# Reading a minibinder interface on GlpE

The binder covers a mixed surface on the thiosulfate sulfurtransferase GlpE from Gammaproteobacteria. Helices there present aliphatic and aromatic side chains, while neighboring loops offer polar side chains and exposed backbone. The 67-residue minibinder lays its first helix across this surface and reaches one edge with its second.

Target sequence: MLADDTQFKHINVEQVHSGLSDKKFVVVDIRDANAFGINHIPGAIHLTNDNVTDFLRDADFDAPTVVCCYHGISSQQAAQFLIGHDFSDVYSLDGGFEQWGNTYPSDVEQG

Starting binder: RSKEEDLIDFKLMLYFIQELGSDDANKLLRERPDIAKELREELSKHPDPASPEAIEKTVALFKKLMQ

Co-folded model of the target and the binder:
Amino acid sequence: MLADDTQFKHINVEQVHSGLSDKKFVVVDIRDANAFGINHIPGAIHLTNDNVTDFLRDADFDAPTVVCCYHGISSQQAAQFLIGHDFSDVYSLDGGFEQWGNTYPSDVEQG
Amino acid sequence: RSKEEDLIDFKLMLYFIQELGSDDANKLLRERPDIAKELREELSKHPDPASPEAIEKTVALFKKLMQ
Repeated sequence: MLADDTQFKHINVEQVHSGLSDKKFVVVDIRDANAFGINHIPGAIHLTNDNVTDFLRDADFDAPTVVCCYHGISSQQAAQFLIGHDFSDVYSLDGGFEQWGNTYPSDVEQG
Repeated sequence: RSKEEDLIDFKLMLYFIQELGSDDANKLLRERPDIAKELREELSKHPDPASPEAIEKTVALFKKLMQ
């Protein structure tokens, strides 16, 4: 029964998008700084080597947390890493930011 | 695996996906744990694995191993 806390889950862009207005998800973007700056999911945290320790110290480990990468591949390893660091509700975004930008081109943030 | 080892591996993964601008390097590292081990060993030789010197040498090793 507790095995659910030892594995990340998959989530699609429609599910994340439906939670935007309620700020239901903490979105963590692991893409490069240039890609993040051009467009990212609104409110996403850019996770980098410079801030990962601060992120792990300050995070709400029980908040639903979605990892976004380019295409939904590396976010799976990142999601499992967060599970191993005591996050209890972690998702990998299927299709990554490519799918988000294709599906919701107007629901993006710059900077 | 200790949390410290997991953090080092995660930092290496972040470095490569962000340096390459692509998920493709992580697929290779998953398929080639021998390459991943060599890169982790190179990074661990440096007092600050996030330093420009450590990153440059680790990237150079990665490019060599991909040949």

All structures and binding effects here are computed with a model, not measured. Each step compares one swap in the binder with the running best, initially the starting design.

## 1. Leu7Tyr

Binder Leu7, in helix 1, rests against target Val52 and Phe81. Per the model, Leu7Tyr probably leaves recognition intact. Tyrosine keeps both partners, reaches target Leu56 and hydrogen-bonds to Thr53. There seems to be room for a ring but no clear reward, and leucine stays.

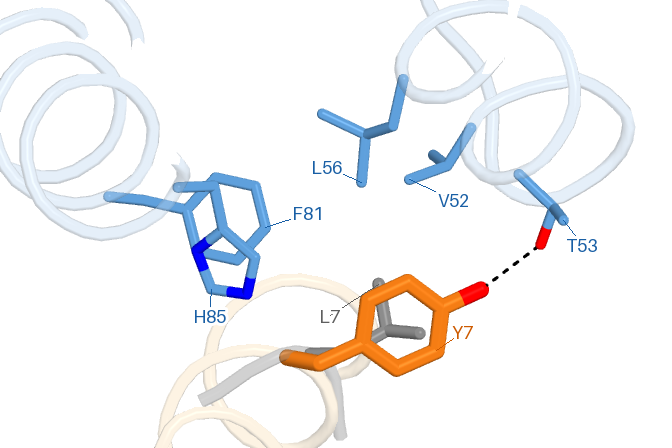
Leu7Tyr, with the old side chain gray, the new one orange, and target Val52, Thr53, Leu56 and Phe81 blue. Throughout, dashed lines are the polar contacts of just the one model drawn; the text counts only contacts that most of the models share.

## 2. Asp23Met

In helix 2, binder Asp23 hydrogen-bonds to target Ser74 and the backbone of His71 and Ile73. For Asp23Met, the model expects binding to fall. Methionine finds no lasting contact, probably because it cannot replace the carboxylate as a hydrogen-bond acceptor.

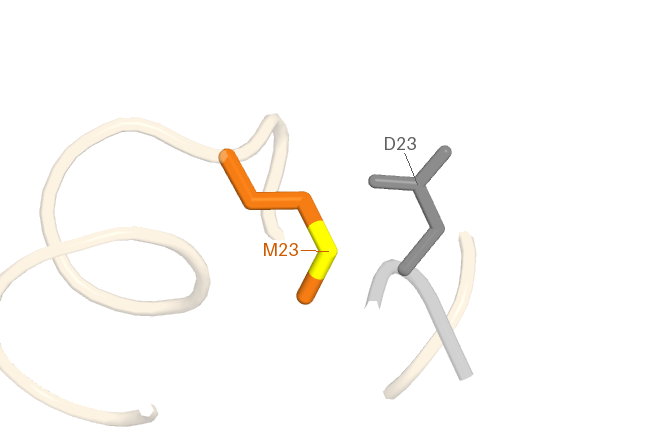
Asp23Met, with the old binder overlaid on the new pose.

## 3. Lys11Val

Binder Lys11, midway along helix 1, touches target Asn49 and Val52, and its backbone hydrogen-bonds to Asn49. With Lys11Val in place, the binder is predicted to outbind the running best by a wide margin. Valine keeps the Asn49 contacts, and binder Ile55 now meets that residue too. A compact nonpolar side chain may let the surfaces settle together. The swap is carried forward.

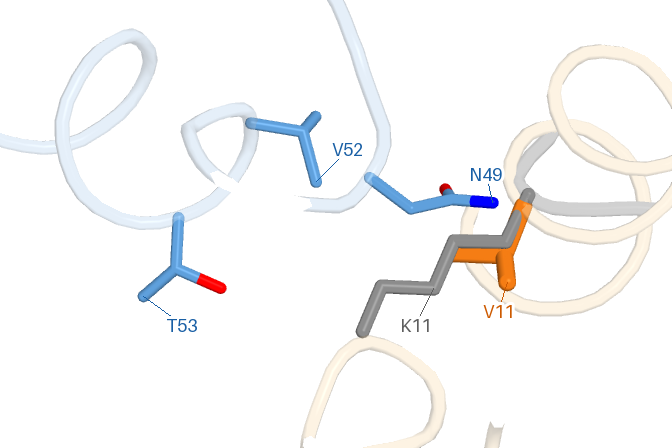
Lys11Val beside target Asn49, Val52 and Thr53.

## 4. Lys3Arg

Binder Lys3, early in helix 1, lies against target His85 and forms a salt bridge with Asp86. With Lys3Arg, predicted affinity falls sharply. Arginine keeps both interactions, and although binder Val11 loses its packing against target Asn49, the contacts hardly explain so large a drop.

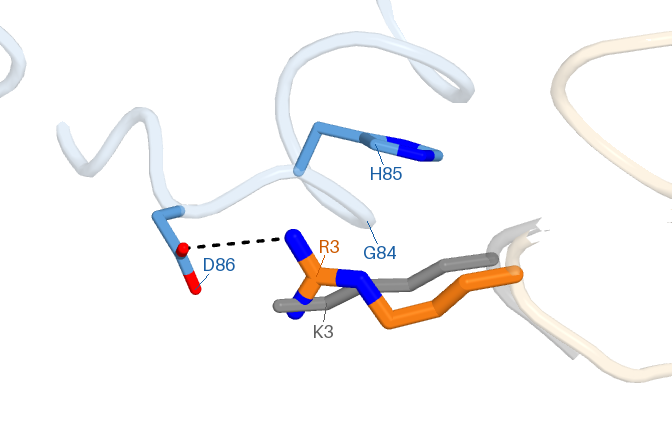
Lys3Arg beside target Gly84, His85 and Asp86.

## 5. Val11Thr

Binder Val11 sits against target Asn49. Taken on its own, Val11Thr appears to strongly disfavor binding in the model. Threonine has nearly the same shape and makes the same contacts, but trades a methyl for a hydroxyl. The likely cost is shielding that polar group from water.

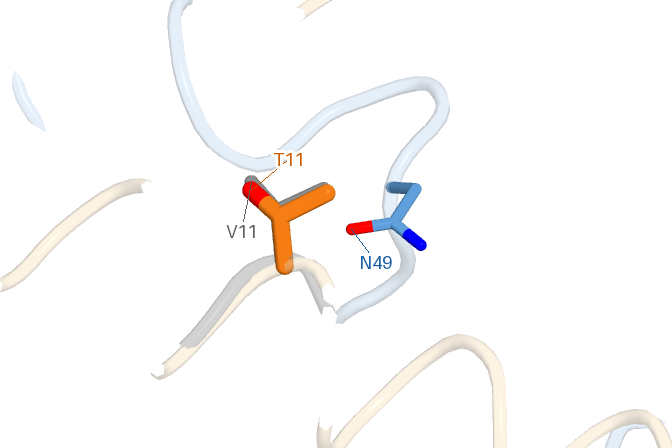
Val11Thr beside target Asn49.

## 6. Lys3Leu

Binder Lys3 offers a hydrocarbon stem to target His85 and a charge to Asp86. Following Lys3Leu, computed binding is greatly reduced. Leucine still touches His85 but cannot form the salt bridge. That loss may contribute, though arginine keeps the bridge in step 4 and also fares badly.

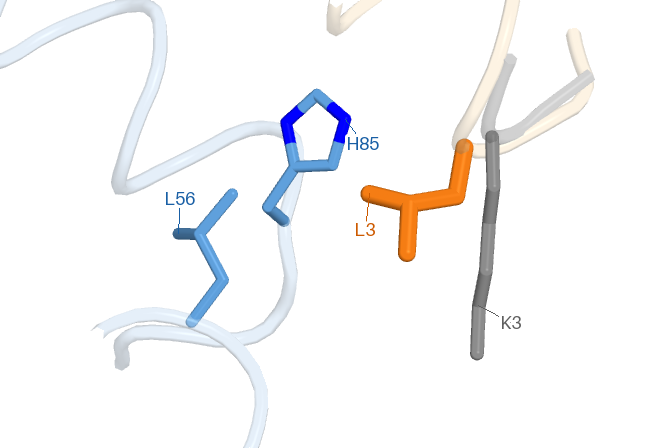
Lys3Leu near target Leu56 and His85, with the old binder overlaid on the new pose.

## 7. Asp23Tyr

In the running best, binder Asp23 hydrogen-bonds to target His71. Per the model, Asp23Tyr probably impairs recognition severely. Like methionine, tyrosine fails to engage the target steadily, which suggests that this loop prefers a short, charged acceptor to a bulky side chain.

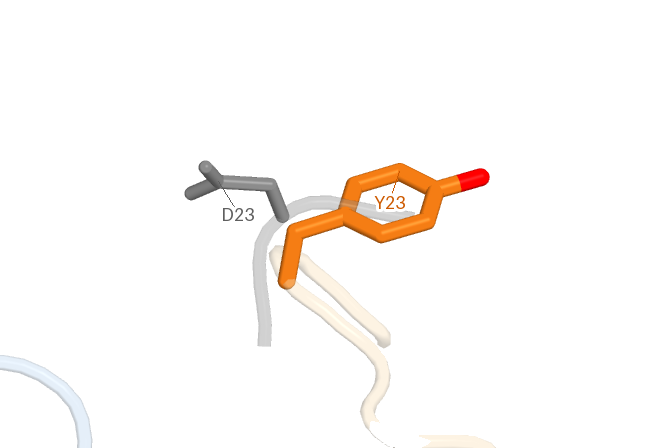
Asp23Tyr, with the old binder overlaid on the new pose.

## 8. Ile55Phe

Binder Ile55 reaches target Asn49 from helix 4. For Ile55Phe, the model expects binding to hold. The ring only grazes Asn49, and binder Val11 loses its hydrogen bond there, while binder Tyr15 gains contact with the same residue. Gains and losses may cancel, and isoleucine stays.

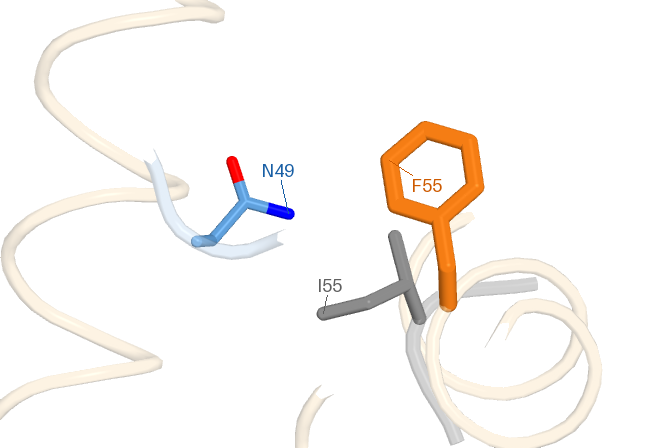
Ile55Phe beside target Asn49.

## 9. Leu7Asp

Binder Leu7 now leans on target Phe81 alone. With Leu7Asp in place, the binder is predicted to fall far short of the running best. The model cannot place it reliably, so its contacts are unknown. Since leucine and tyrosine both serve, the likely problem is a charge against a hydrophobic patch.

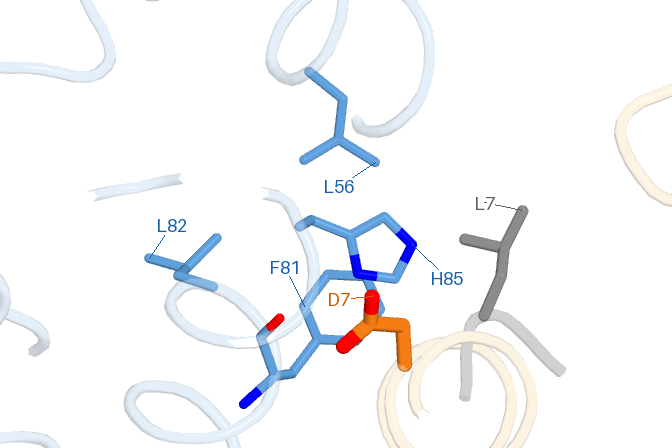
Leu7Asp overlaid on the earlier design's pose, near target Leu56, Phe81, Leu82 and His85.

## 10. Asp48Gly

Binder Asp48 lies in a loop and just brushes target Thr53. With Asp48Gly, modelled affinity falls steeply. Glycine makes no stable contact, but so small a loss explains little. Its flexibility may loosen the binder's loop.

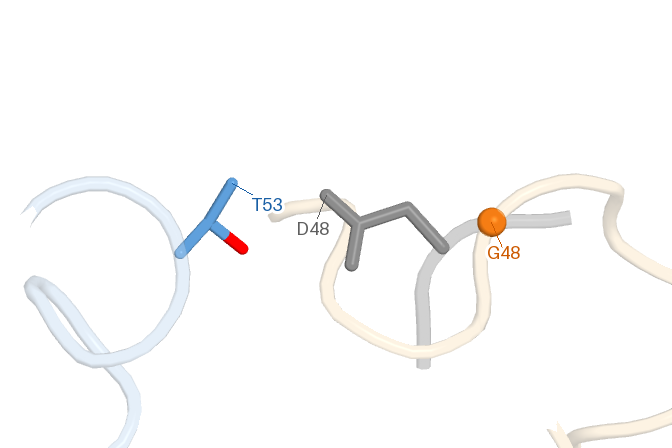
Asp48Gly near target Thr53.

## 11. Ile17Tyr

Binder Ile17, late in helix 1, nestles against target Ile30, Arg31 and Asp32. Taken on its own, Ile17Tyr is predicted to disfavor binding heavily. No dependable bound arrangement emerges. The long, rigid side chain may be too large to sit against this loop as isoleucine does.

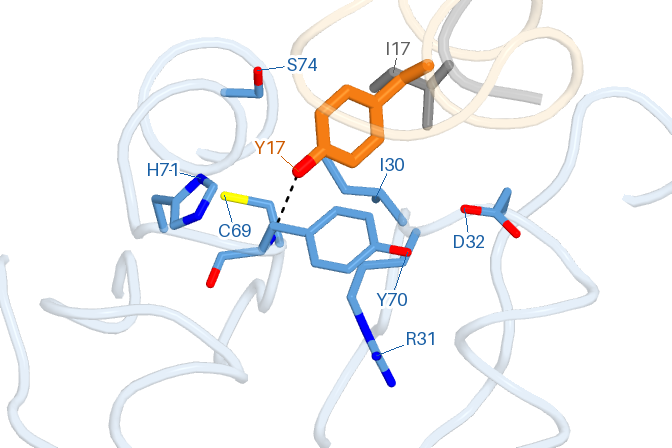
Ile17Tyr with target Ile30, Arg31, Asp32, Tyr70 and Ser74.

## 12. Leu14Gln

Binder Leu14, in helix 1, fits among target Ile30, Thr48 and Asn49. Following Leu14Gln, predicted binding is much reduced. Glutamine hydrogen-bonds to the backbone of target Ile30 and Leu47, but binder Phe10, Met13 and Ile17 all lose some packing. The new bonds probably cannot repay the lost hydrophobic contact and the cost of stripping water from an amide.

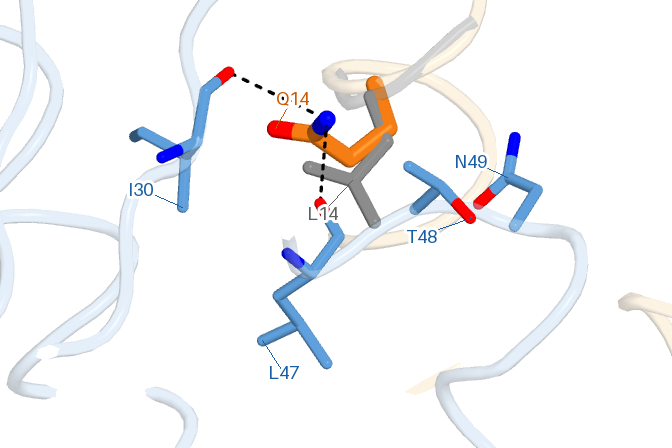
Leu14Gln among target Ile30, Leu47, Thr48 and Asn49.

## 13. Phe10Leu

Binder Phe10 projects from helix 1 into a nonpolar cluster of target Leu47, Val52, Ala78 and Phe81. Per the model, Phe10Leu probably impairs recognition. Leucine no longer reaches Leu47, and binder Val11 and Asp23 lose contacts too. The smaller side chain likely underfills the site.

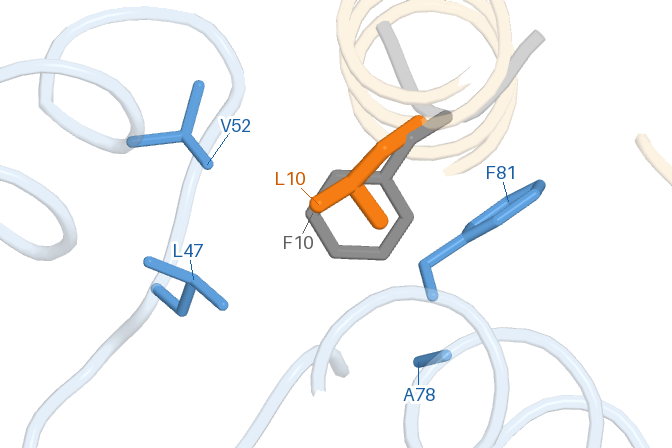
Phe10Leu among target Leu47, Val52, Ala78 and Phe81.

## 14. Phe10Tyr

This swap adds a hydroxyl to the binder ring in that same cluster. For Phe10Tyr, the model expects binding to fall sharply. The variant's placement is uncertain, but a polar tip plausibly finds neither room nor a partner among these hydrophobic residues.

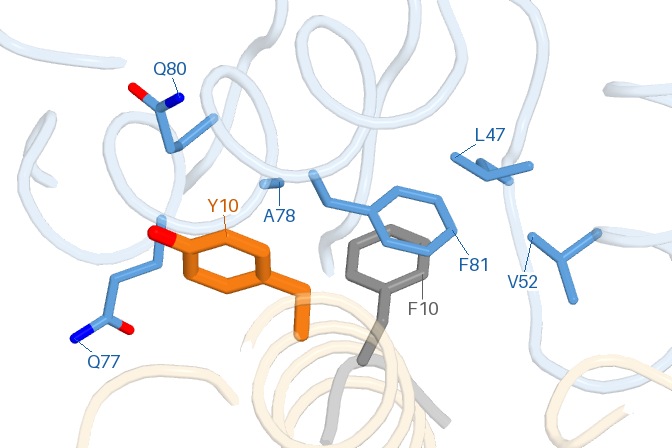
Phe10Tyr with target Leu47, Val52, Ala78 and Phe81.

## 15. Ser22Asp

Binder Ser22, in helix 2, makes only glancing contact with target Tyr70. With Ser22Asp in place, the binder is predicted to outbind the running best. Aspartate settles against Tyr70 and hydrogen-bonds to its backbone and to target Ser74. The carboxylate probably reaches donors that serine cannot. The swap is carried forward.

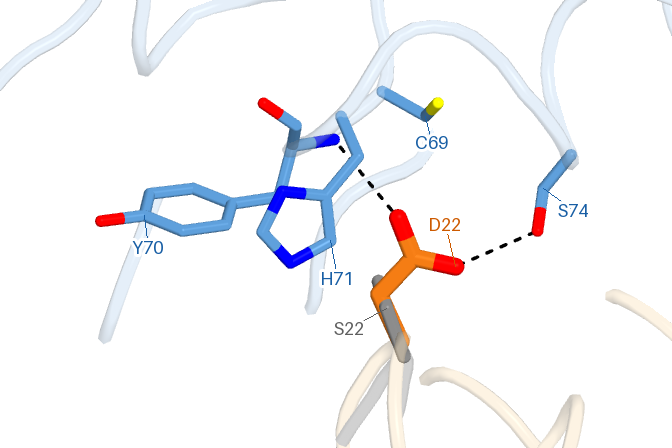
Ser22Asp beside target Cys69, Tyr70, His71 and Ser74.

## 16. Lys3Arg

With Asp22 in the binder, its Lys3 still meets target His85 and Asp86. With Lys3Arg, predicted affinity stays about where it was, and lysine is retained. Arginine preserves both interactions, as in step 4. Perhaps the added anchoring in helix 2 makes this end more forgiving.

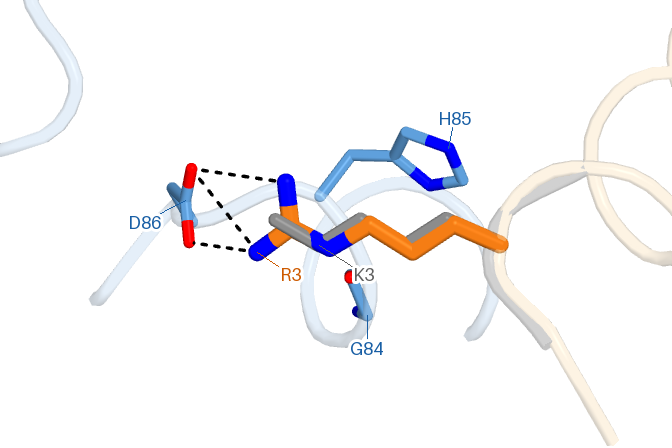
Lys3Arg beside target Gly84, His85 and Asp86.

## 17. Phe16Leu

Binder Phe16 belongs to helix 1 but has no sustained contact with the target. Taken on its own, Phe16Leu appears to favor binding in the model. Leucine has no steady partner on the target either, so the contacts offer no explanation. It may improve the binder's own packing or helix stability. The swap is carried forward.

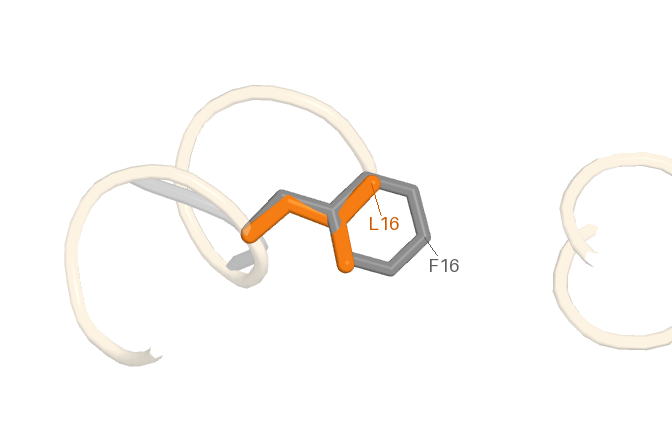
Phe16Leu, with no target residue close enough to be drawn.

## 18. Lys3Arg

Binder Lys3 now has a backbone hydrogen bond with target His85, alongside its packing and the bridge to Asp86. Following Lys3Arg, computed binding is essentially unaltered. Arginine loses only the hydrogen bond, which suggests that this bond matters little. Lysine stays.

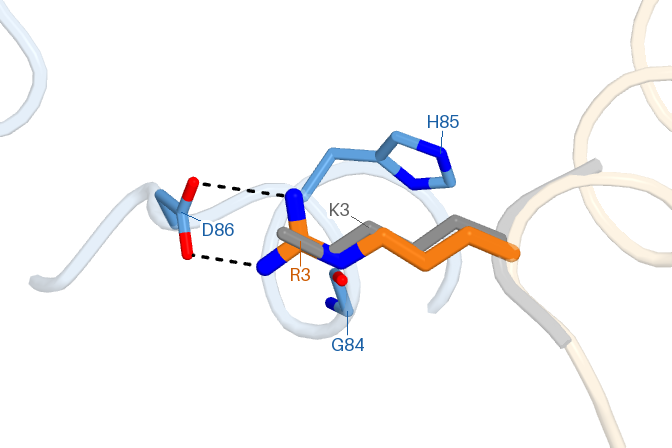
Lys3Arg beside target Gly84, His85 and Asp86.

## 19. Ile17Tyr

Binder Ile17 now touches target Ile30 and Arg31. Per the model, Ile17Tyr probably impairs recognition severely. Tyrosine lies against target Ser74 instead, and binder Asp22 loses its hold on target Tyr70. As in step 11, excess bulk is the likely cause.

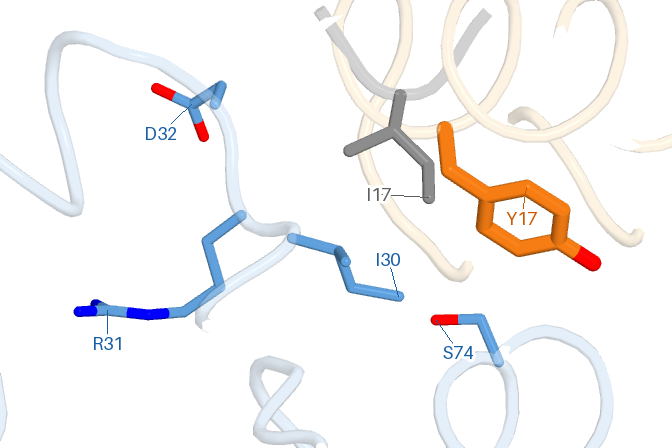
Ile17Tyr with target Ile30, Arg31, Asp32 and Ser74.

## What this target wants

The best design overall combines Lys11Val, Ser22Asp and Phe16Leu. It has a confidently modelled interface and is predicted to bind far better than the start.

Final binder: RSKEEDLIDFVLMLYLIQELGDDDANKLLRERPDIAKELREELSKHPDPASPEAIEKTVALFKKLMQ

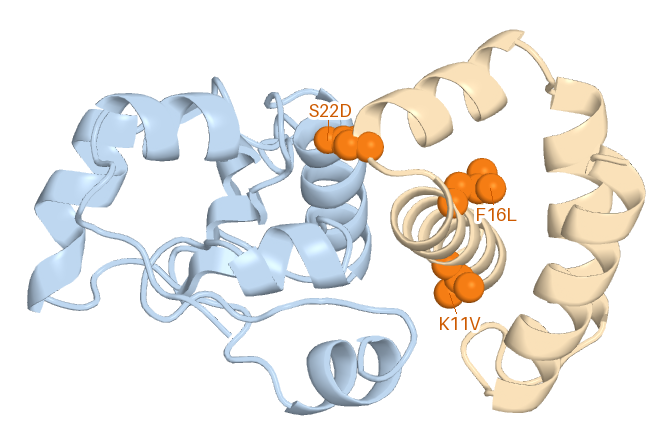
The final complex, with the target pale blue, the binder pale orange and side chains that differ from the start as orange spheres.

The predictions favor a closely fitted hydrophobic stripe along the binder's first helix: phenylalanine at 10 in the cluster around target Phe81, valine at 11 beside target Asn49, and leucine at 14 and isoleucine at 17 against target Ile30. Binder position 7 accepts leucine or tyrosine. In helix 2, they favor aspartates at 22 and 23, which hydrogen-bond to the target from Tyr70 to Ser74.

At binder position 3, facing target Asp86, lysine is the safest predicted choice, with arginine tolerated only in the later designs. The model also prefers leucine to phenylalanine at 16 and aspartate to glycine at 48, despite little or no target contact.

The predictions argue against charge at binder position 7, polar groups at 10, 11 and 14, a smaller side chain at 10, tyrosine at 17, and large uncharged replacements at 23.